# Recognizing an acidic surface on a DUF7668 protein

A surface that mixes carboxylates with hydrophobic side chains poses a double problem: a binder must cover the nonpolar groups without stranding the charged ones away from water. The target here, a DUF7668 domain-containing protein from an unclassified Ruminococcus, presented such a surface, formed by an acidic helix, a loop and neighboring strands. The binder was a nanobody.

Target sequence: MTEQEAKDLAEPIIKEIVNCMADRRYDLIPDSIGFQAEGITIEDFKEWAEDYLTDNELSHYDRYGVPIDFQPQYDKSLYHQFWVDFDKSGTSFEACYDLSTDGKLNDLTLITEFVLHEDGIKVYIVDLHVM

Starting nanobody: QVQLVESGGGLVQAGGSLRLSCAASRRSVSIKGMAWFRQAPGKEREFVAKISVKSGSTTYGDSVKGRFTISRDNAEYLVYLQMDSLKPEDTAVYYCAATLKRTDSVAPESFHYWGQGTQVTVSS

All structures and binding effects described here were inferred by computation, not observed. Residues are numbered sequentially along each chain, without an antibody numbering scheme. Each step modified the best design so far and was compared with it.

## Step 1: R27Y and Y113S

The model indicated that R27Y with Y113S weakened the interface. In CDR1, Tyr27 preserved the arginine's backbone hydrogen bonds to target His129 and Val130 and its packing on Val130. Binder position 113, in CDR3, had no steady contact before or after. The contacts did not explain the decline, and the pair was dropped.

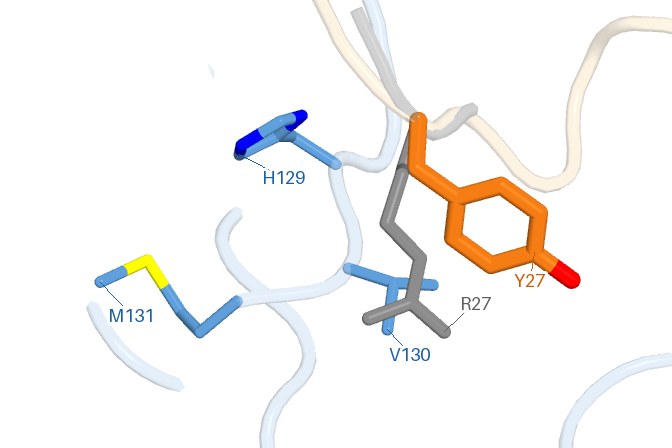
R27Y beside target His129, Val130 and Met131, with the old side chain gray, the new one orange and target residues blue. Dashes in these pictures mark polar contacts in a single prediction; the text goes by what most predictions agree on, which may be fewer bonds.

## Step 2: R27Q and S30D

For R27Q with S30D, predicted affinity declined, and the variant could not be placed reliably. Ser30 of CDR1 had packed on target Trp48 and hydrogen-bonded to Asp127. An aspartate there might repel that carboxylate, although the effect of Gln27 could not be separated.

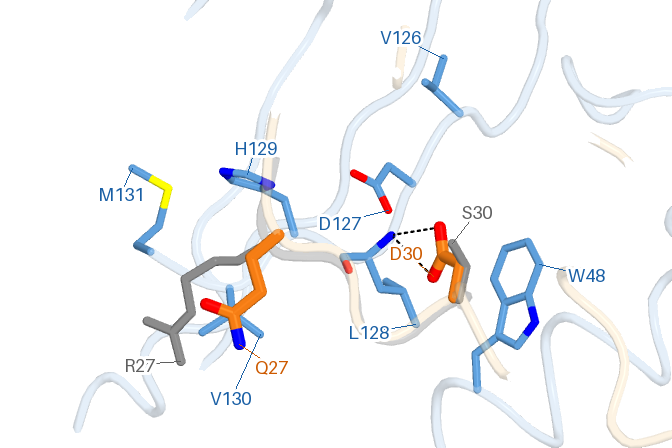
S30D and R27Q near target Trp48, Asp127, His129 and Val130.

## Step 3: L100V

Computed affinity after L100V stood below that of the best design so far. Leu100 of CDR3 had rested against target Ile40 and Trp48, its backbone hydrogen-bonding to the tryptophan. The shorter, beta-branched valine may have fitted this patch poorly, but its pose was too uncertain to tell.

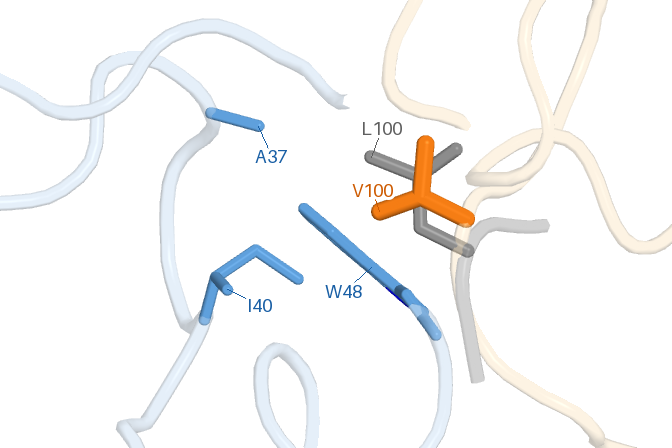
L100V with target Ala37, Ile40 and Trp48.

## Step 4: S30L

The substitution examined next, S30L, diminished predicted binding and left the pose uncertain. Leucine lacks the hydroxyl that the binder's serine offered target Asp127, and it needs more room beside Trp48. Together with step 2, this suggested a preference for a small, neutral polar residue.

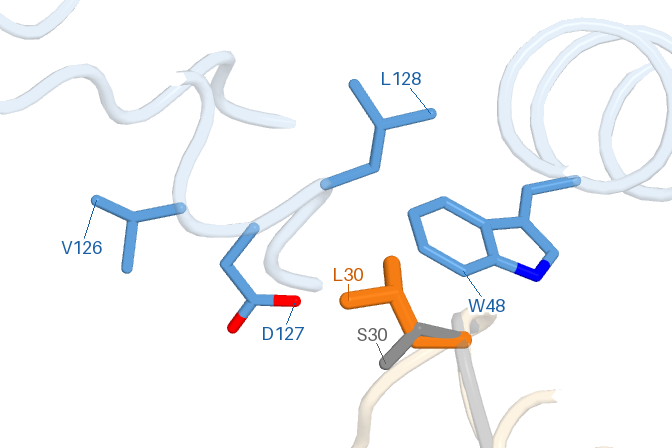
S30L near target Trp48, Asp127 and Leu128.

## Step 5: S28R

In the model, S28R weakened the interface. Ser28 of CDR1 had hydrogen-bonded to target Asp127, whereas arginine formed a salt bridge with it and packed on Asp127 and His129. The ion pair perhaps failed to repay the cost of desolvating and immobilizing a long side chain.

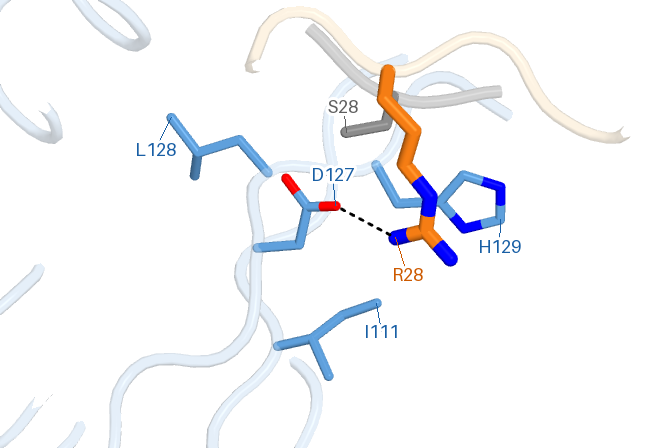
S28R with target Ile111, Asp127 and His129.

## Step 6: R26T

R26T brought no clear departure in predicted affinity and was not retained. Both arginine and threonine at this CDR1 position packed on target His129, so the contact seemed to require neither length nor positive charge.

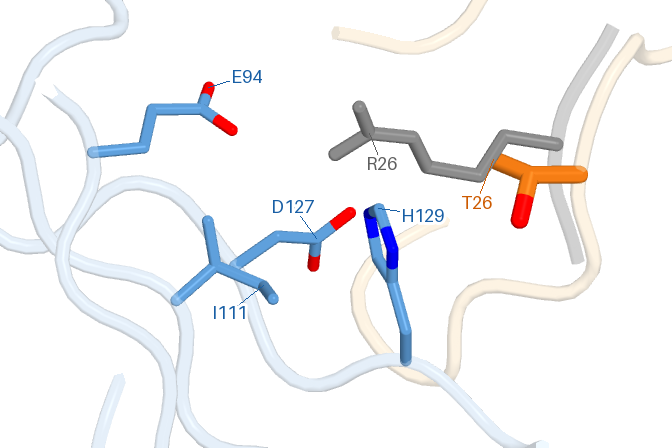
R26T near target Glu94, Asp127 and His129.

## Step 7: K54D

Expected affinity after K54D stood about level with that of the best design so far. Lys54 of CDR2 had formed a salt bridge with target Asp51, while aspartate found no steady partner. The bridge apparently contributed little, as is common when water competes for both charges. Lysine stayed.

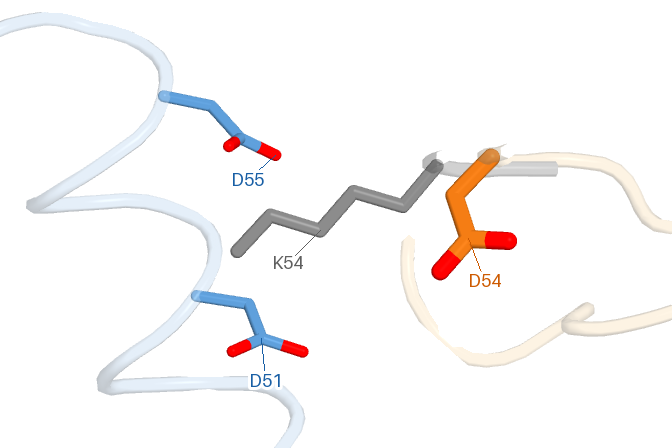
K54D opposite target Asp51 and Asp55.

## Step 8: S28T and T99I

Tested together, S28T and T99I enhanced predicted binding, and both were carried forward. The binder's Thr28 kept the hydrogen bond to target Asp127 and added one to the backbone of Leu128, although binder Arg27 lost its backbone bond to target His129. Position 99 in CDR3 made no steady target contact as either residue. Threonine may have held its hydroxyl in a better orientation, but an indirect effect of Ile99 remained possible.

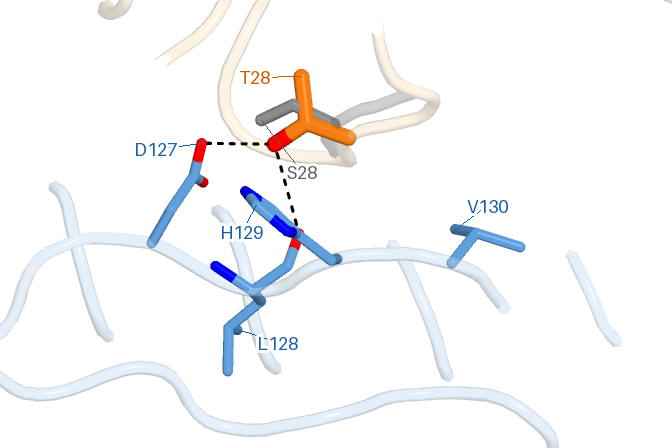
S28T beside target Asp127, Leu128 and His129.

## Step 9: L100I

According to the model, L100I weakened the interface. Isoleucine kept the packing and backbone hydrogen bond with target Trp48 and also reached Ile40, which leucine no longer did in this design. However, the binder's His112 lost its packing on target Ile40 and its hydrogen bond to the Glu38 backbone. Beta branching, shared with valine, may have disturbed the arrangement of CDR3.

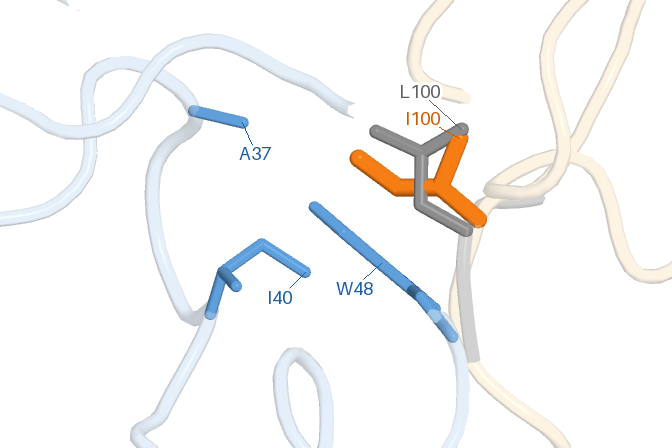
L100I with target Ala37, Ile40 and Trp48.

## Step 10: V29I and R102Y

With V29I and R102Y, predicted affinity declined steeply, and no dependable pose emerged. Val29 of CDR1 had nestled among target Trp48, Tyr52, Leu108 and Leu128, pairing its backbone with that of Leu128. Arg102 of CDR3 had formed salt bridges with target Glu47 and Asp51. Crowding the pocket, removing the charge or both could have been responsible.

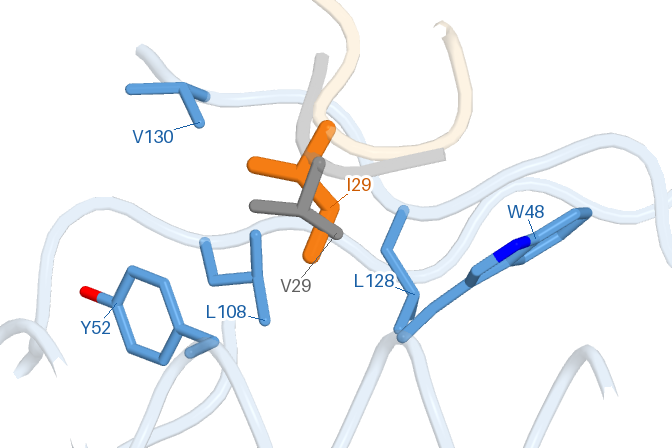
V29I among target Trp48, Tyr52, Leu108 and Leu128.

## Step 11: L100F

Computed affinity after L100F stood far below that of the best design so far, with the binder's placement unresolved. A rigid ring may have been too large for the space leucine occupied against target Trp48. With valine and isoleucine also disfavored, shape appeared to matter here beyond hydrophobicity alone.

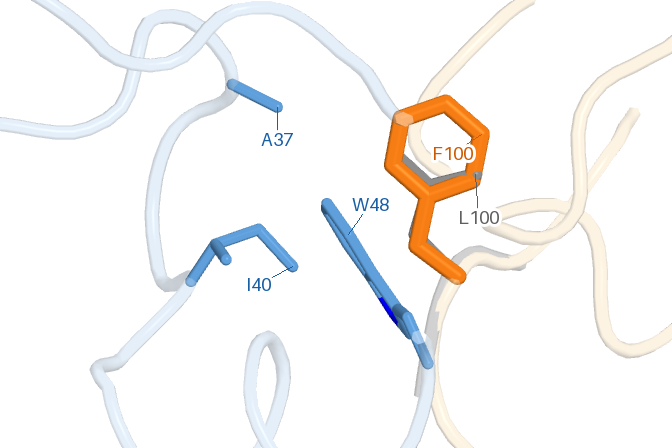
L100F near target Ala37, Ile40 and Trp48.

## Step 12: K32Y

The next substitution, K32Y, enhanced predicted binding and was kept. Lys32 of CDR1 had offered only a salt bridge to target Asp51. Tyrosine hydrogen-bonded to Asp51 and the Glu47 backbone while packing on Glu47 and Trp48. It probably suited this mixed patch because its ring covered nonpolar surface while its hydroxyl satisfied polar groups.

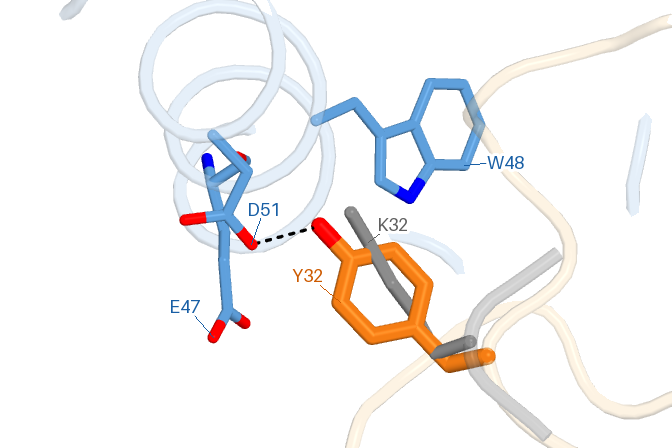
K32Y with target Glu47, Trp48 and Asp51.

## Step 13: T28I and Y32S

The model indicated that T28I with Y32S greatly weakened the interface. The binder's Ile28 packed on target Asp127 and His129 but lacked threonine's hydrogen bonds, and Ser32 kept none of tyrosine's contacts. New packing of binder Leu100 and Lys101 on target Ile40 did not compensate. Both losses plausibly mattered, in unknown proportion.

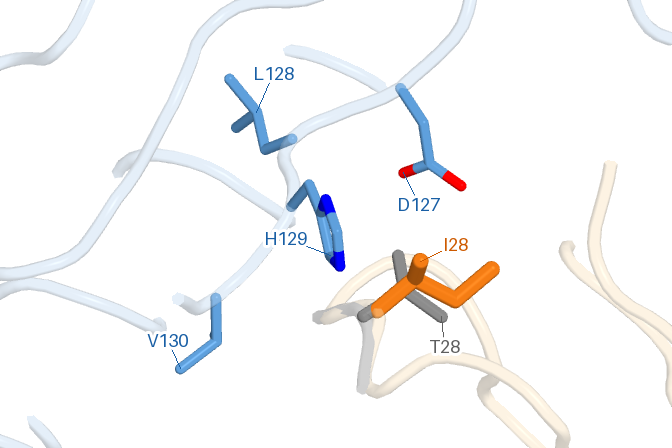
T28I beside target Asp127, Leu128 and His129.

## Step 14: Y113R

Y113R improved predicted affinity and was carried forward. The binder's tyrosine had only grazed target Asp127, whereas arginine hydrogen-bonded to Gln36 in the target's loop. Binder Lys101 also gained packing on target Ile40. These contacts, perhaps aided by added positive charge near an acidic surface, could account for the gain.

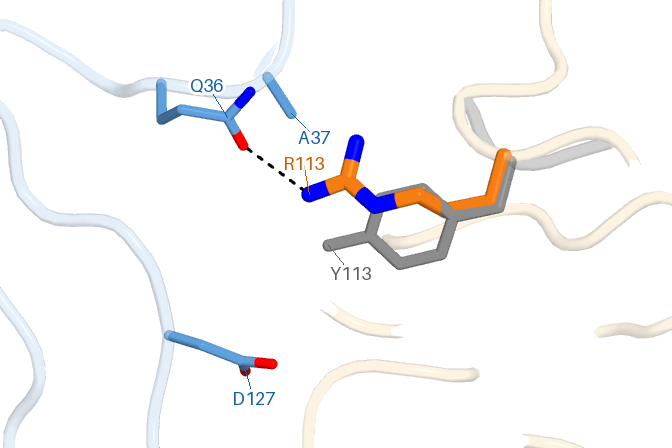
Y113R near target Gln36, Ala37 and Asp127.

## Step 15: K101Y

Expected affinity after K101Y stood far below that of the best design so far, and the pose became unreliable. Lys101 of CDR3 had formed a salt bridge with target Asp44, hydrogen-bonded to the Gly39 backbone and packed on Ile40 and Asp44. Tyrosine presumably could not replace a flexible chain whose charged tip served both polar partners.

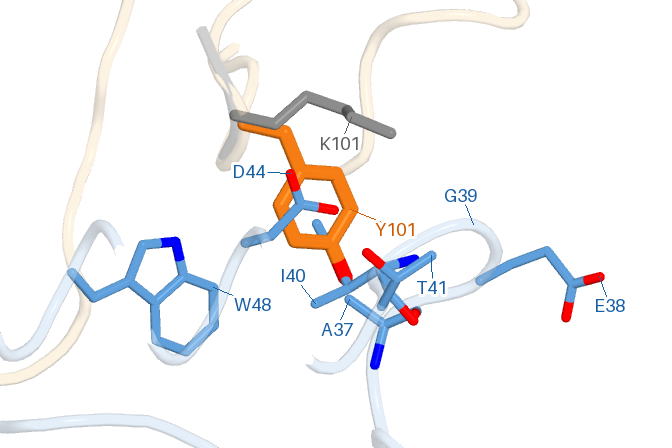
K101Y near target Gly39, Ile40 and Asp44, with the variant laid onto the earlier design's pose.

## Step 16: V29F and S30F

When V29F and S30F were examined together, predicted binding was sharply diminished, and no trustworthy pose was found. Adjacent rings may have overfilled the region around target Trp48, and the binder's Phe30 had no hydroxyl for target Asp127. Neither substitution could be blamed alone.

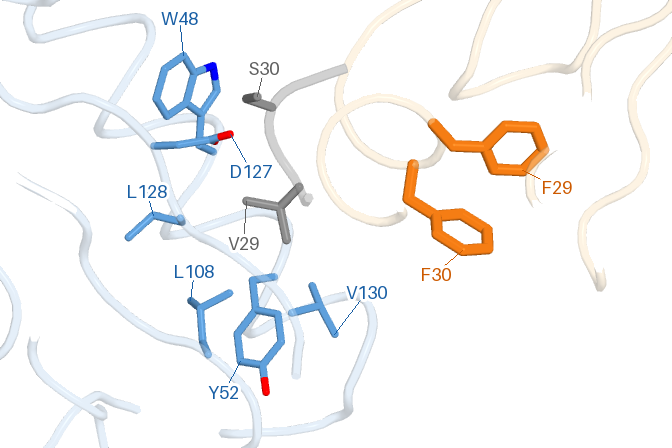
V29F and S30F near target Trp48, Tyr52, Asp127 and Leu128, with the variant laid onto the earlier design's pose.

## What the target asked of a binder

The best design came from step 14 and carried S28T, K32Y, T99I and Y113R. Its interface was modelled with confidence, and its predicted binding was far better than that of the starting nanobody.

Final nanobody: QVQLVESGGGLVQAGGSLRLSCAASRRTVSIYGMAWFRQAPGKEREFVAKISVKSGSTTYGDSVKGRFTISRDNAEYLVYLQMDSLKPEDTAVYYCAAILKRTDSVAPESFHRWGQGTQVTVSS

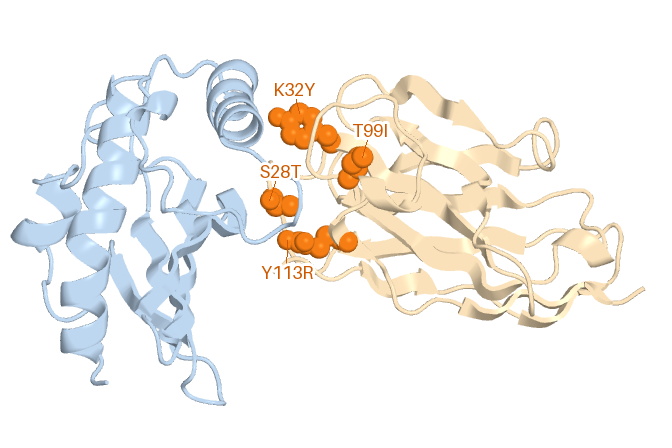
The final complex, with the target pale blue, the binder pale orange and side chains that differ from the start as orange spheres.

In CDR1, the predictions favored backbone pairing of binder positions 27 and 29 with target Val130 and Leu128. They favored small hydroxyl residues at 28 and 30 facing target Asp127, and tyrosine at 32 spanning target Glu47, Trp48 and Asp51. Valine at 29 filled the hydrophobic pocket, though its larger replacements were tested only in pairs.

In CDR3, they favored leucine at 100 beside target Ile40 and Trp48, lysine at 101 for target Asp44, and arginine at 113 for target Gln36. Arginine at 102 paired with target Glu47 and Asp51, but its contribution was never isolated. Binder positions 26 and 54 each tolerated the one replacement tried.

Charge helped only in particular places, since position 32 fared better without its salt bridge and position 28 worse with one. The predictions argued against adding much bulk at binder positions 28 to 30, altering the shape of Leu100, or exchanging Lys101 for an aromatic ring.